User: Which surface of the Decoration protein from Salmonella enterica does this 77-residue minibinder cover?

Target: MANPNFSPSWPLYKDADGVNVSALPIKAIKYANDGSANAEFDGPYADQYMSAQTVAVFKTEVGGYLFRSQYGELLYMSKTAFEANYTSASGSVANAETADK

Starting binder: QSREEMELLVVKFYLPELEEALLEAVLNARSREELTRMIDELIREHREEVYRRVPSEKLRRNFERVVRIQRKTVLSQ

Computed backbone of the complex, before any changes:
Amino acid sequence: MANPNFSPSWPLYKDADGVNVSALPIKAIKYANDGSANAEFDGPYADQYMSAQTVAVFKTEVGGYLFRSQYGELLYMSKTAFEANYTSASGSVANAETADK
Amino acid sequence: QSREEMELLVVKFYLPELEEALLEAVLNARSREELTRMIDELIREHREEVYRRVPSEKLRRNFERVVRIQRKTVLSQ
């Protein structure tokens, strides 16, 4: 199903300590009867399977972020939590703080 | 060198194993206090296995940063 040549890298983000994660905000979720789901994203990114355990533990919802470290685990944070802890790593600070000055 | 590759493989093995264990703990815990104790015990156990096999200070530091992310993520519910 997944094609390795077809799996573009997710955008990079970093926390205050400079630890990089790759992350995408969820645009839509398609739930299965067993409680698992597929997350859909804007852009060219393949859908991401989320186990029933992931869905149940994190209460994943549209607008929240799926993210992973360079070691490959899949995690989730709400939009508010993720944006409070992470900023885009592409080309320096691409957040609202520049408007603050 | 070959040693550093082996150490990286150890970190790459234990971090996803820890994540899976933490998710299971969330589903099984009956209280927040019990969850916190289970999470901290799981982290301690995995840290011991990693530190025994990974003397690299840099890899240990990276391991700890990701563990902090995993812990924060699981507990922020």

Model: A largely hydrophobic one. The binder's first helix runs from target Tyr71 across Glu73 and Leu75 to a target helix bearing Gln53, Val57 and Phe58. Its third helix also meets Tyr71 and covers target strand residues including Val19 and Phe67. All structures and binding effects here are computed, not measured.

User: What does N28F do?

Model: The modelled interaction is essentially unchanged. Neither asparagine nor phenylalanine at this first-helix position keeps contact with the target, although binder Arg65 leaves target Val19. The parent sequence, meaning the best design so far, stays the same.

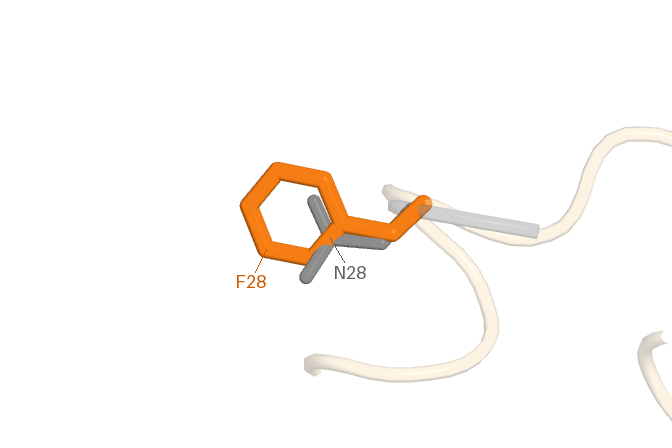
N28F, with no target residue near enough to draw; close-ups show old side chains in gray, new ones in orange and target residues in blue. Throughout, dashed lines are the polar contacts of just the one model drawn; a bond that most other predictions lack is treated as absent in the text.

User: And E19Q with I69F?

Model: This pair is predicted to impair binding. Binder Glu19 lies against target Glu73 and Leu75 and hydrogen-bonds to the Leu74 backbone, while binder Ile69 rests on target Val19 and Phe67. The variant cannot be placed reliably, and neither edit can be singled out.

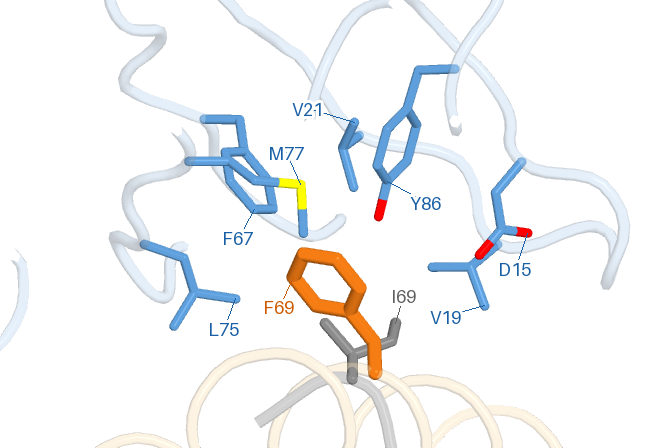
I69F among target residues including Val19, Phe67, Leu75 and Met77.

User: How about L15F and L27I?

Model: The modelled interface deteriorates. In the binder's first helix, Leu15 touches target Tyr71, and Leu27 touches target Gln53 and Val57. Both replacements remain hydrophobic, so shape may matter, but the variant's placement is too uncertain to tell.

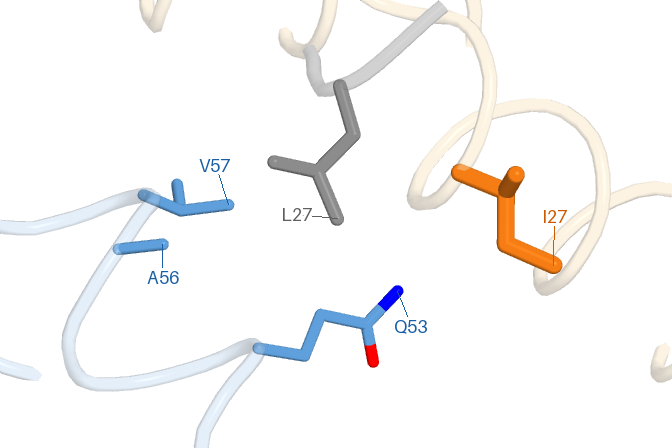
L27I overlaid on the parent's pose, near target Gln53, Ala56 and Val57.

User: What happens with E19Y?

Model: The modelled interaction gets weaker, and no dependable pose emerges. A bulky ring may be unable to reproduce the glutamate's hydrogen bond to the target Leu74 backbone.

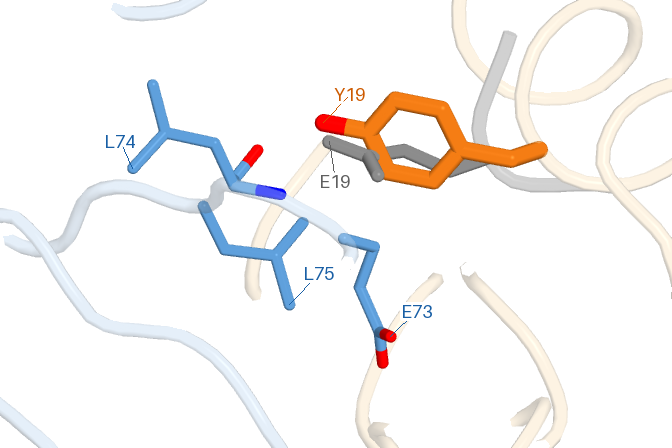
E19Y overlaid on the parent's pose, near target Glu73, Leu74 and Leu75.

User: And L27Q with R53I?

Model: Predicted binding is impaired, with no trustworthy pose. Glutamine puts a polar group where binder Leu27 meets target Gln53 and Val57, plausibly costing hydrophobic contact. Binder Arg53, in the second helix, has no lasting target contact, but its edit could contribute.

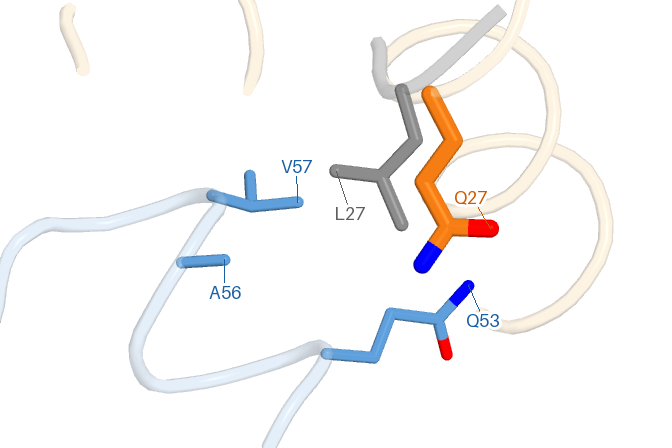
L27Q overlaid on the parent's pose, near target Gln53, Ala56 and Val57.

User: What about L9R and V26I?

Model: The modelled interaction gets much stronger, and both first-helix edits enter the parent sequence. Binder Ile26 touches target Val57 as valine does, perhaps fitting more snugly with its extra carbon. Position 9 stays off the interface, though the two effects are not separated. Binder Lys72 gains contact with target Tyr86, while binder Glu19 comes near the similarly charged target Glu73.

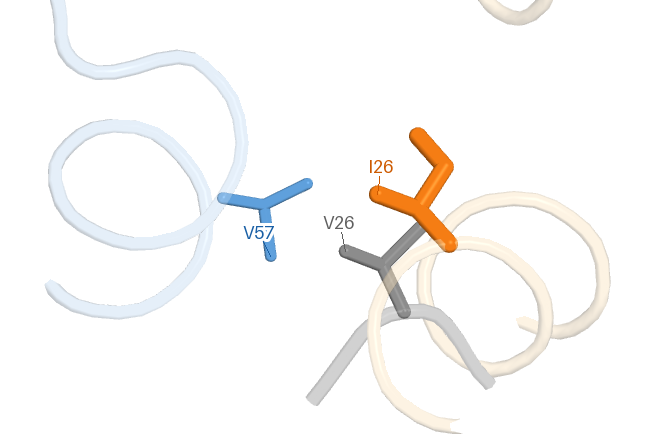
V26I beside target Val57.

User: How do L42A and N62H fare?

Model: The modelled interface improves, and both are carried forward. Position 42, in the second helix, makes no steady contact. In the third, binder Asn62 touches target Gln70 and hydrogen-bonds to Tyr71, whereas His62 lies against Tyr71 and bonds to target Glu73.

The binder also shifts. Its Lys12 gains a salt bridge to Glu73 and a hydrogen bond to the Tyr71 backbone, its Val11 and Leu15 leave Tyr71, and its Glu19 no longer crowds Glu73. Better charge pairing may explain the gain.

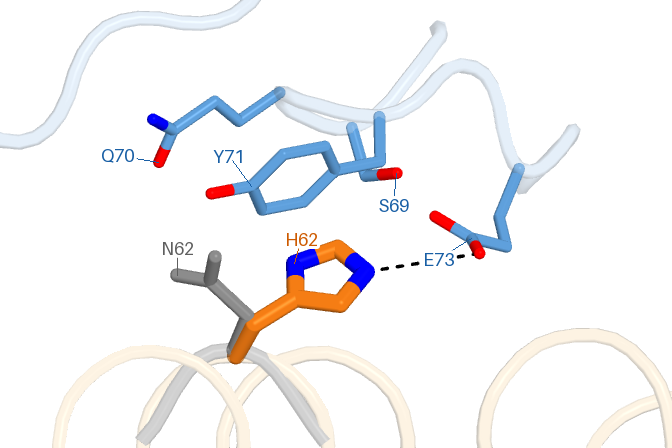
N62H with the old binder overlaid on the new pose, near target Ser69, Gln70, Tyr71 and Glu73.

User: And L8T with K58G?

Model: They are predicted to impair binding. Binder Thr8 still touches target Tyr71 but offers less hydrophobic surface, and glycine removes binder Lys58's faint contact with that ring and may loosen the third helix. Binder Lys12 also loses its packing against Tyr71 and its salt bridge.

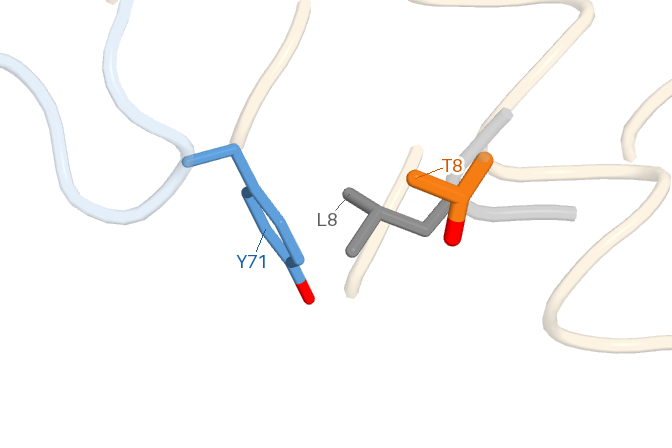
L8T beside target Tyr71.

User: What do H62F and V74S do?

Model: The modelled interface deteriorates sharply, leaving no reliable pose. Phenylalanine cannot make binder His62's hydrogen bond to target Glu73, a plausible cause. Binder Val74 only grazes target Val57, but its replacement may matter too.

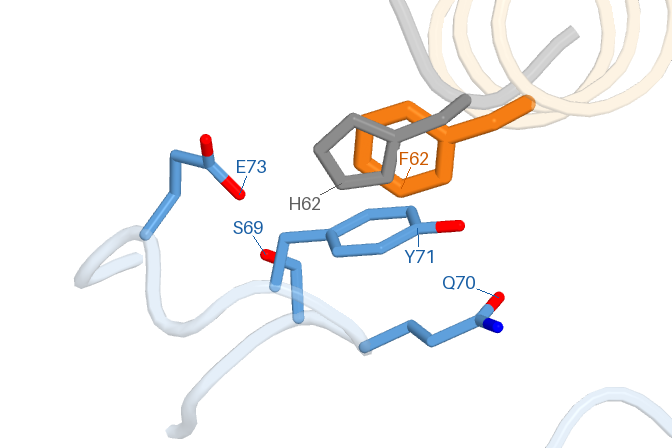
H62F overlaid on the parent's pose, near target Ser69, Gln70, Tyr71 and Glu73.

User: What about L8G?

Model: The modelled interaction gets much weaker. Without a side chain, binder position 8 loses target Tyr71. Binder Lys12 loses its salt bridge and binder Glu19 its hydrogen bond to target Thr54, and new contacts with target Phe58 do not compensate. Leucine probably anchors this end of the first helix, which glycine may also destabilize.

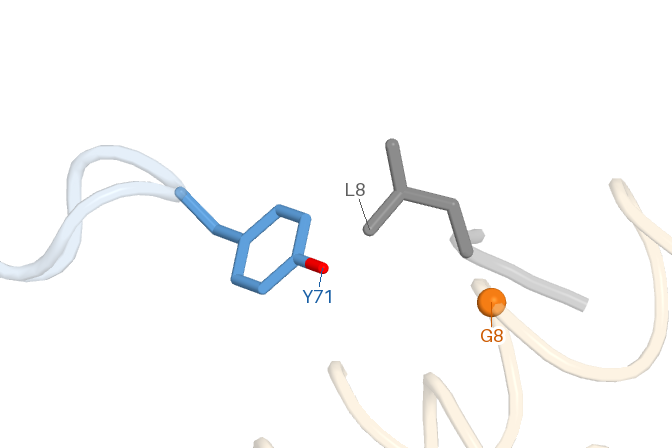
L8G beside target Tyr71.

User: And E20W with Q77N?

Model: The pair weakens the modelled interaction. Binder Trp20 keeps contact with target Gln53 and adds a hydrogen bond to it. At the binder's tail, however, Gln77 bonds to the backbones of target Val57 and Phe58, while the shorter asparagine retains only the Phe58 bond. That loss may contribute, as may binder Glu19 leaving target Thr54.

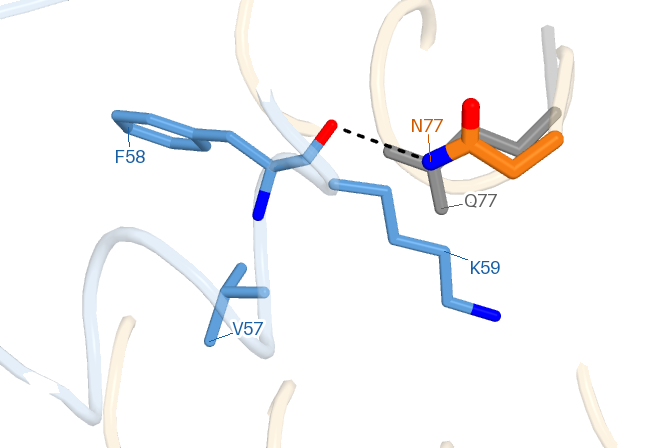
Q77N near target Val57, Phe58 and Lys59.

User: How about K58R and R65G?

Model: The modelled interface deteriorates. Binder Arg58 gains a hydrogen bond to target Tyr71, but glycine removes binder Arg65's contact with target Val19, and binder Leu23 leaves target Gln53. Lost packing or a more flexible third helix could outweigh the new bond.

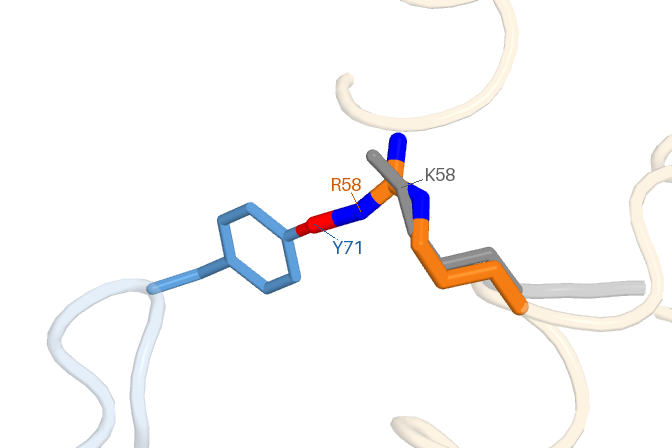
K58R beside target Tyr71.

User: What follows from L8I and Q77K?

Model: This variant is predicted to bind less well. Binder Ile8 still meets target Tyr71, but binder Lys12 loses its packing there and its salt bridge. Binder Lys77 gives up glutamine's hydrogen bonds and its contact with target Lys59, possibly through charge repulsion. Lys59 bonds to the nearby binder backbone instead.

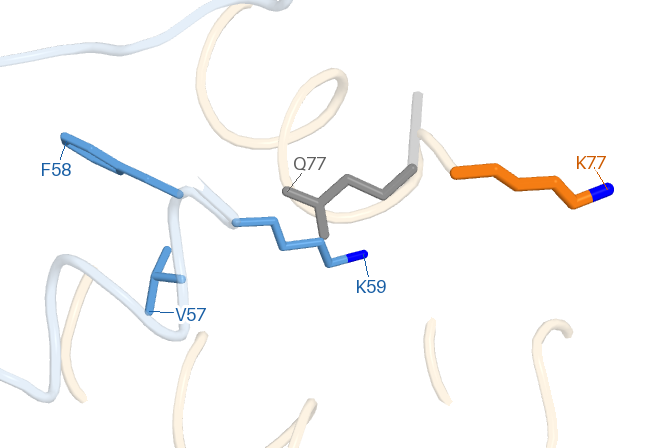
Q77K near target Val57, Phe58 and Lys59.

User: What does H62N do?

Model: The modelled interaction gets weaker. The pose shifts, binder Asn62 bonds to target Tyr71 rather than Glu73, and binder Lys12 loses its salt bridge and its bond to the Tyr71 backbone. Because binder Ala42 remains, this reversal isolates the predicted benefit of histidine.

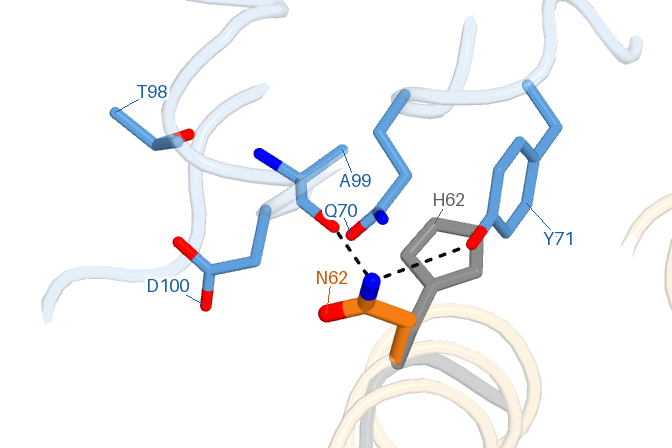
H62N with the old binder overlaid on the new pose, near target residues including Gln70 and Tyr71.

User: And K58W with R65I?

Model: These edits are predicted to impair binding severely. In the parent sequence, Lys58 brushes target Tyr71 and Arg65 rests on target Val19. Two flexible, charged side chains become hydrophobic, but without a credible pose the contacts cannot explain the loss.

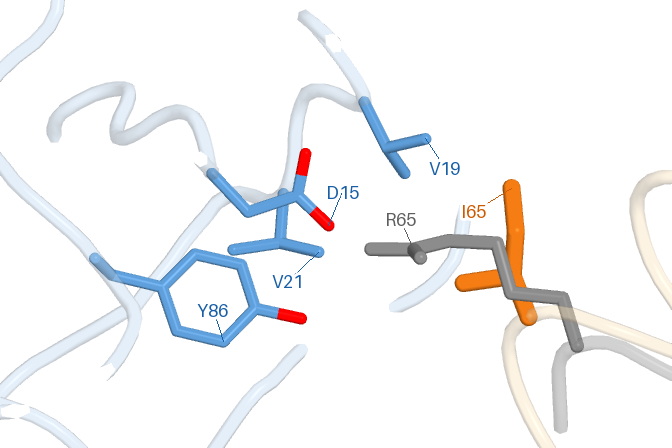
R65I near target Asp15, Val19, Val21 and Tyr86.

User: What about K72Q?

Model: The modelled interface improves, and the edit joins the parent sequence. In the binder's third helix, Lys72 lies against target Met77, whereas the neutral Gln72 only skims target Met77, Ala81 and Asn85. Binder Leu23 also loses target Ala56, so the contacts do not explain the gain.

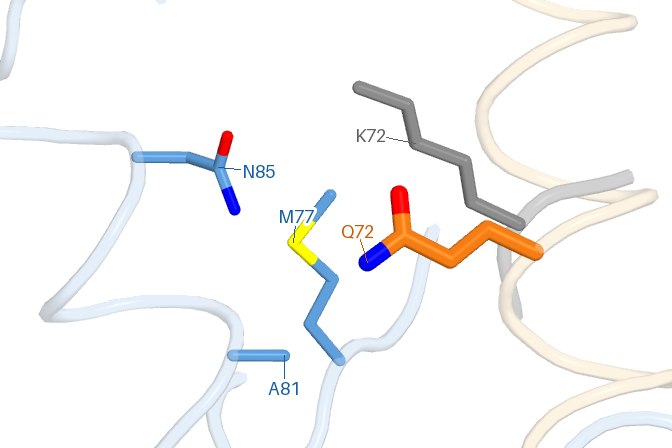
K72Q near target Met77, Ala81 and Asn85.

User: Which design comes out best overall?

Model: The one carrying L9R, V26I, L42A, N62H and K72Q. Its interface is confidently modelled, and it is predicted to bind far better than the start.

Its sequence: QSREEMELRVVKFYLPELEEALLEAILNARSREELTRMIDEAIREHREEVYRRVPSEKLRRHFERVVRIQRQTVLSQ

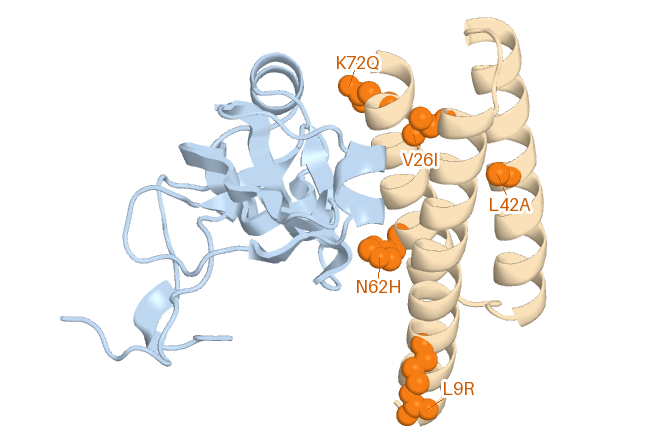
The whole final complex, with the target pale blue, the binder pale orange and side chains that differ from the start as orange spheres.

User: What does this target want from a binder?

Model: Around target Tyr71 and Glu73, the predictions favor hydrophobic packing combined with polar partners: binder Leu8 against the ring, Lys12 for the salt bridge, and His62 to touch the ring while hydrogen-bonding to the acid. Single edits support Leu8 and His62.

Along the target helix, they favor binder Glu19 bonding to target Gln53 and Thr54, aliphatic binder Leu23 and Ile26 covering target Val57, and binder Gln77 reaching the backbone. Over the strands, binder Ile69 meets hydrophobic target Phe67, Leu75 and Met77, while binder Arg65 pairs with target Asp15. At binder position 72, glutamine is preferred to lysine.

The predictions disfavor glycine at binder position 8, tyrosine at 19 and asparagine at 62. Replacing binder Leu27, Lys58, Arg65 or Gln77, or putting phenylalanine at 62, also looks risky, though that evidence comes only from paired edits.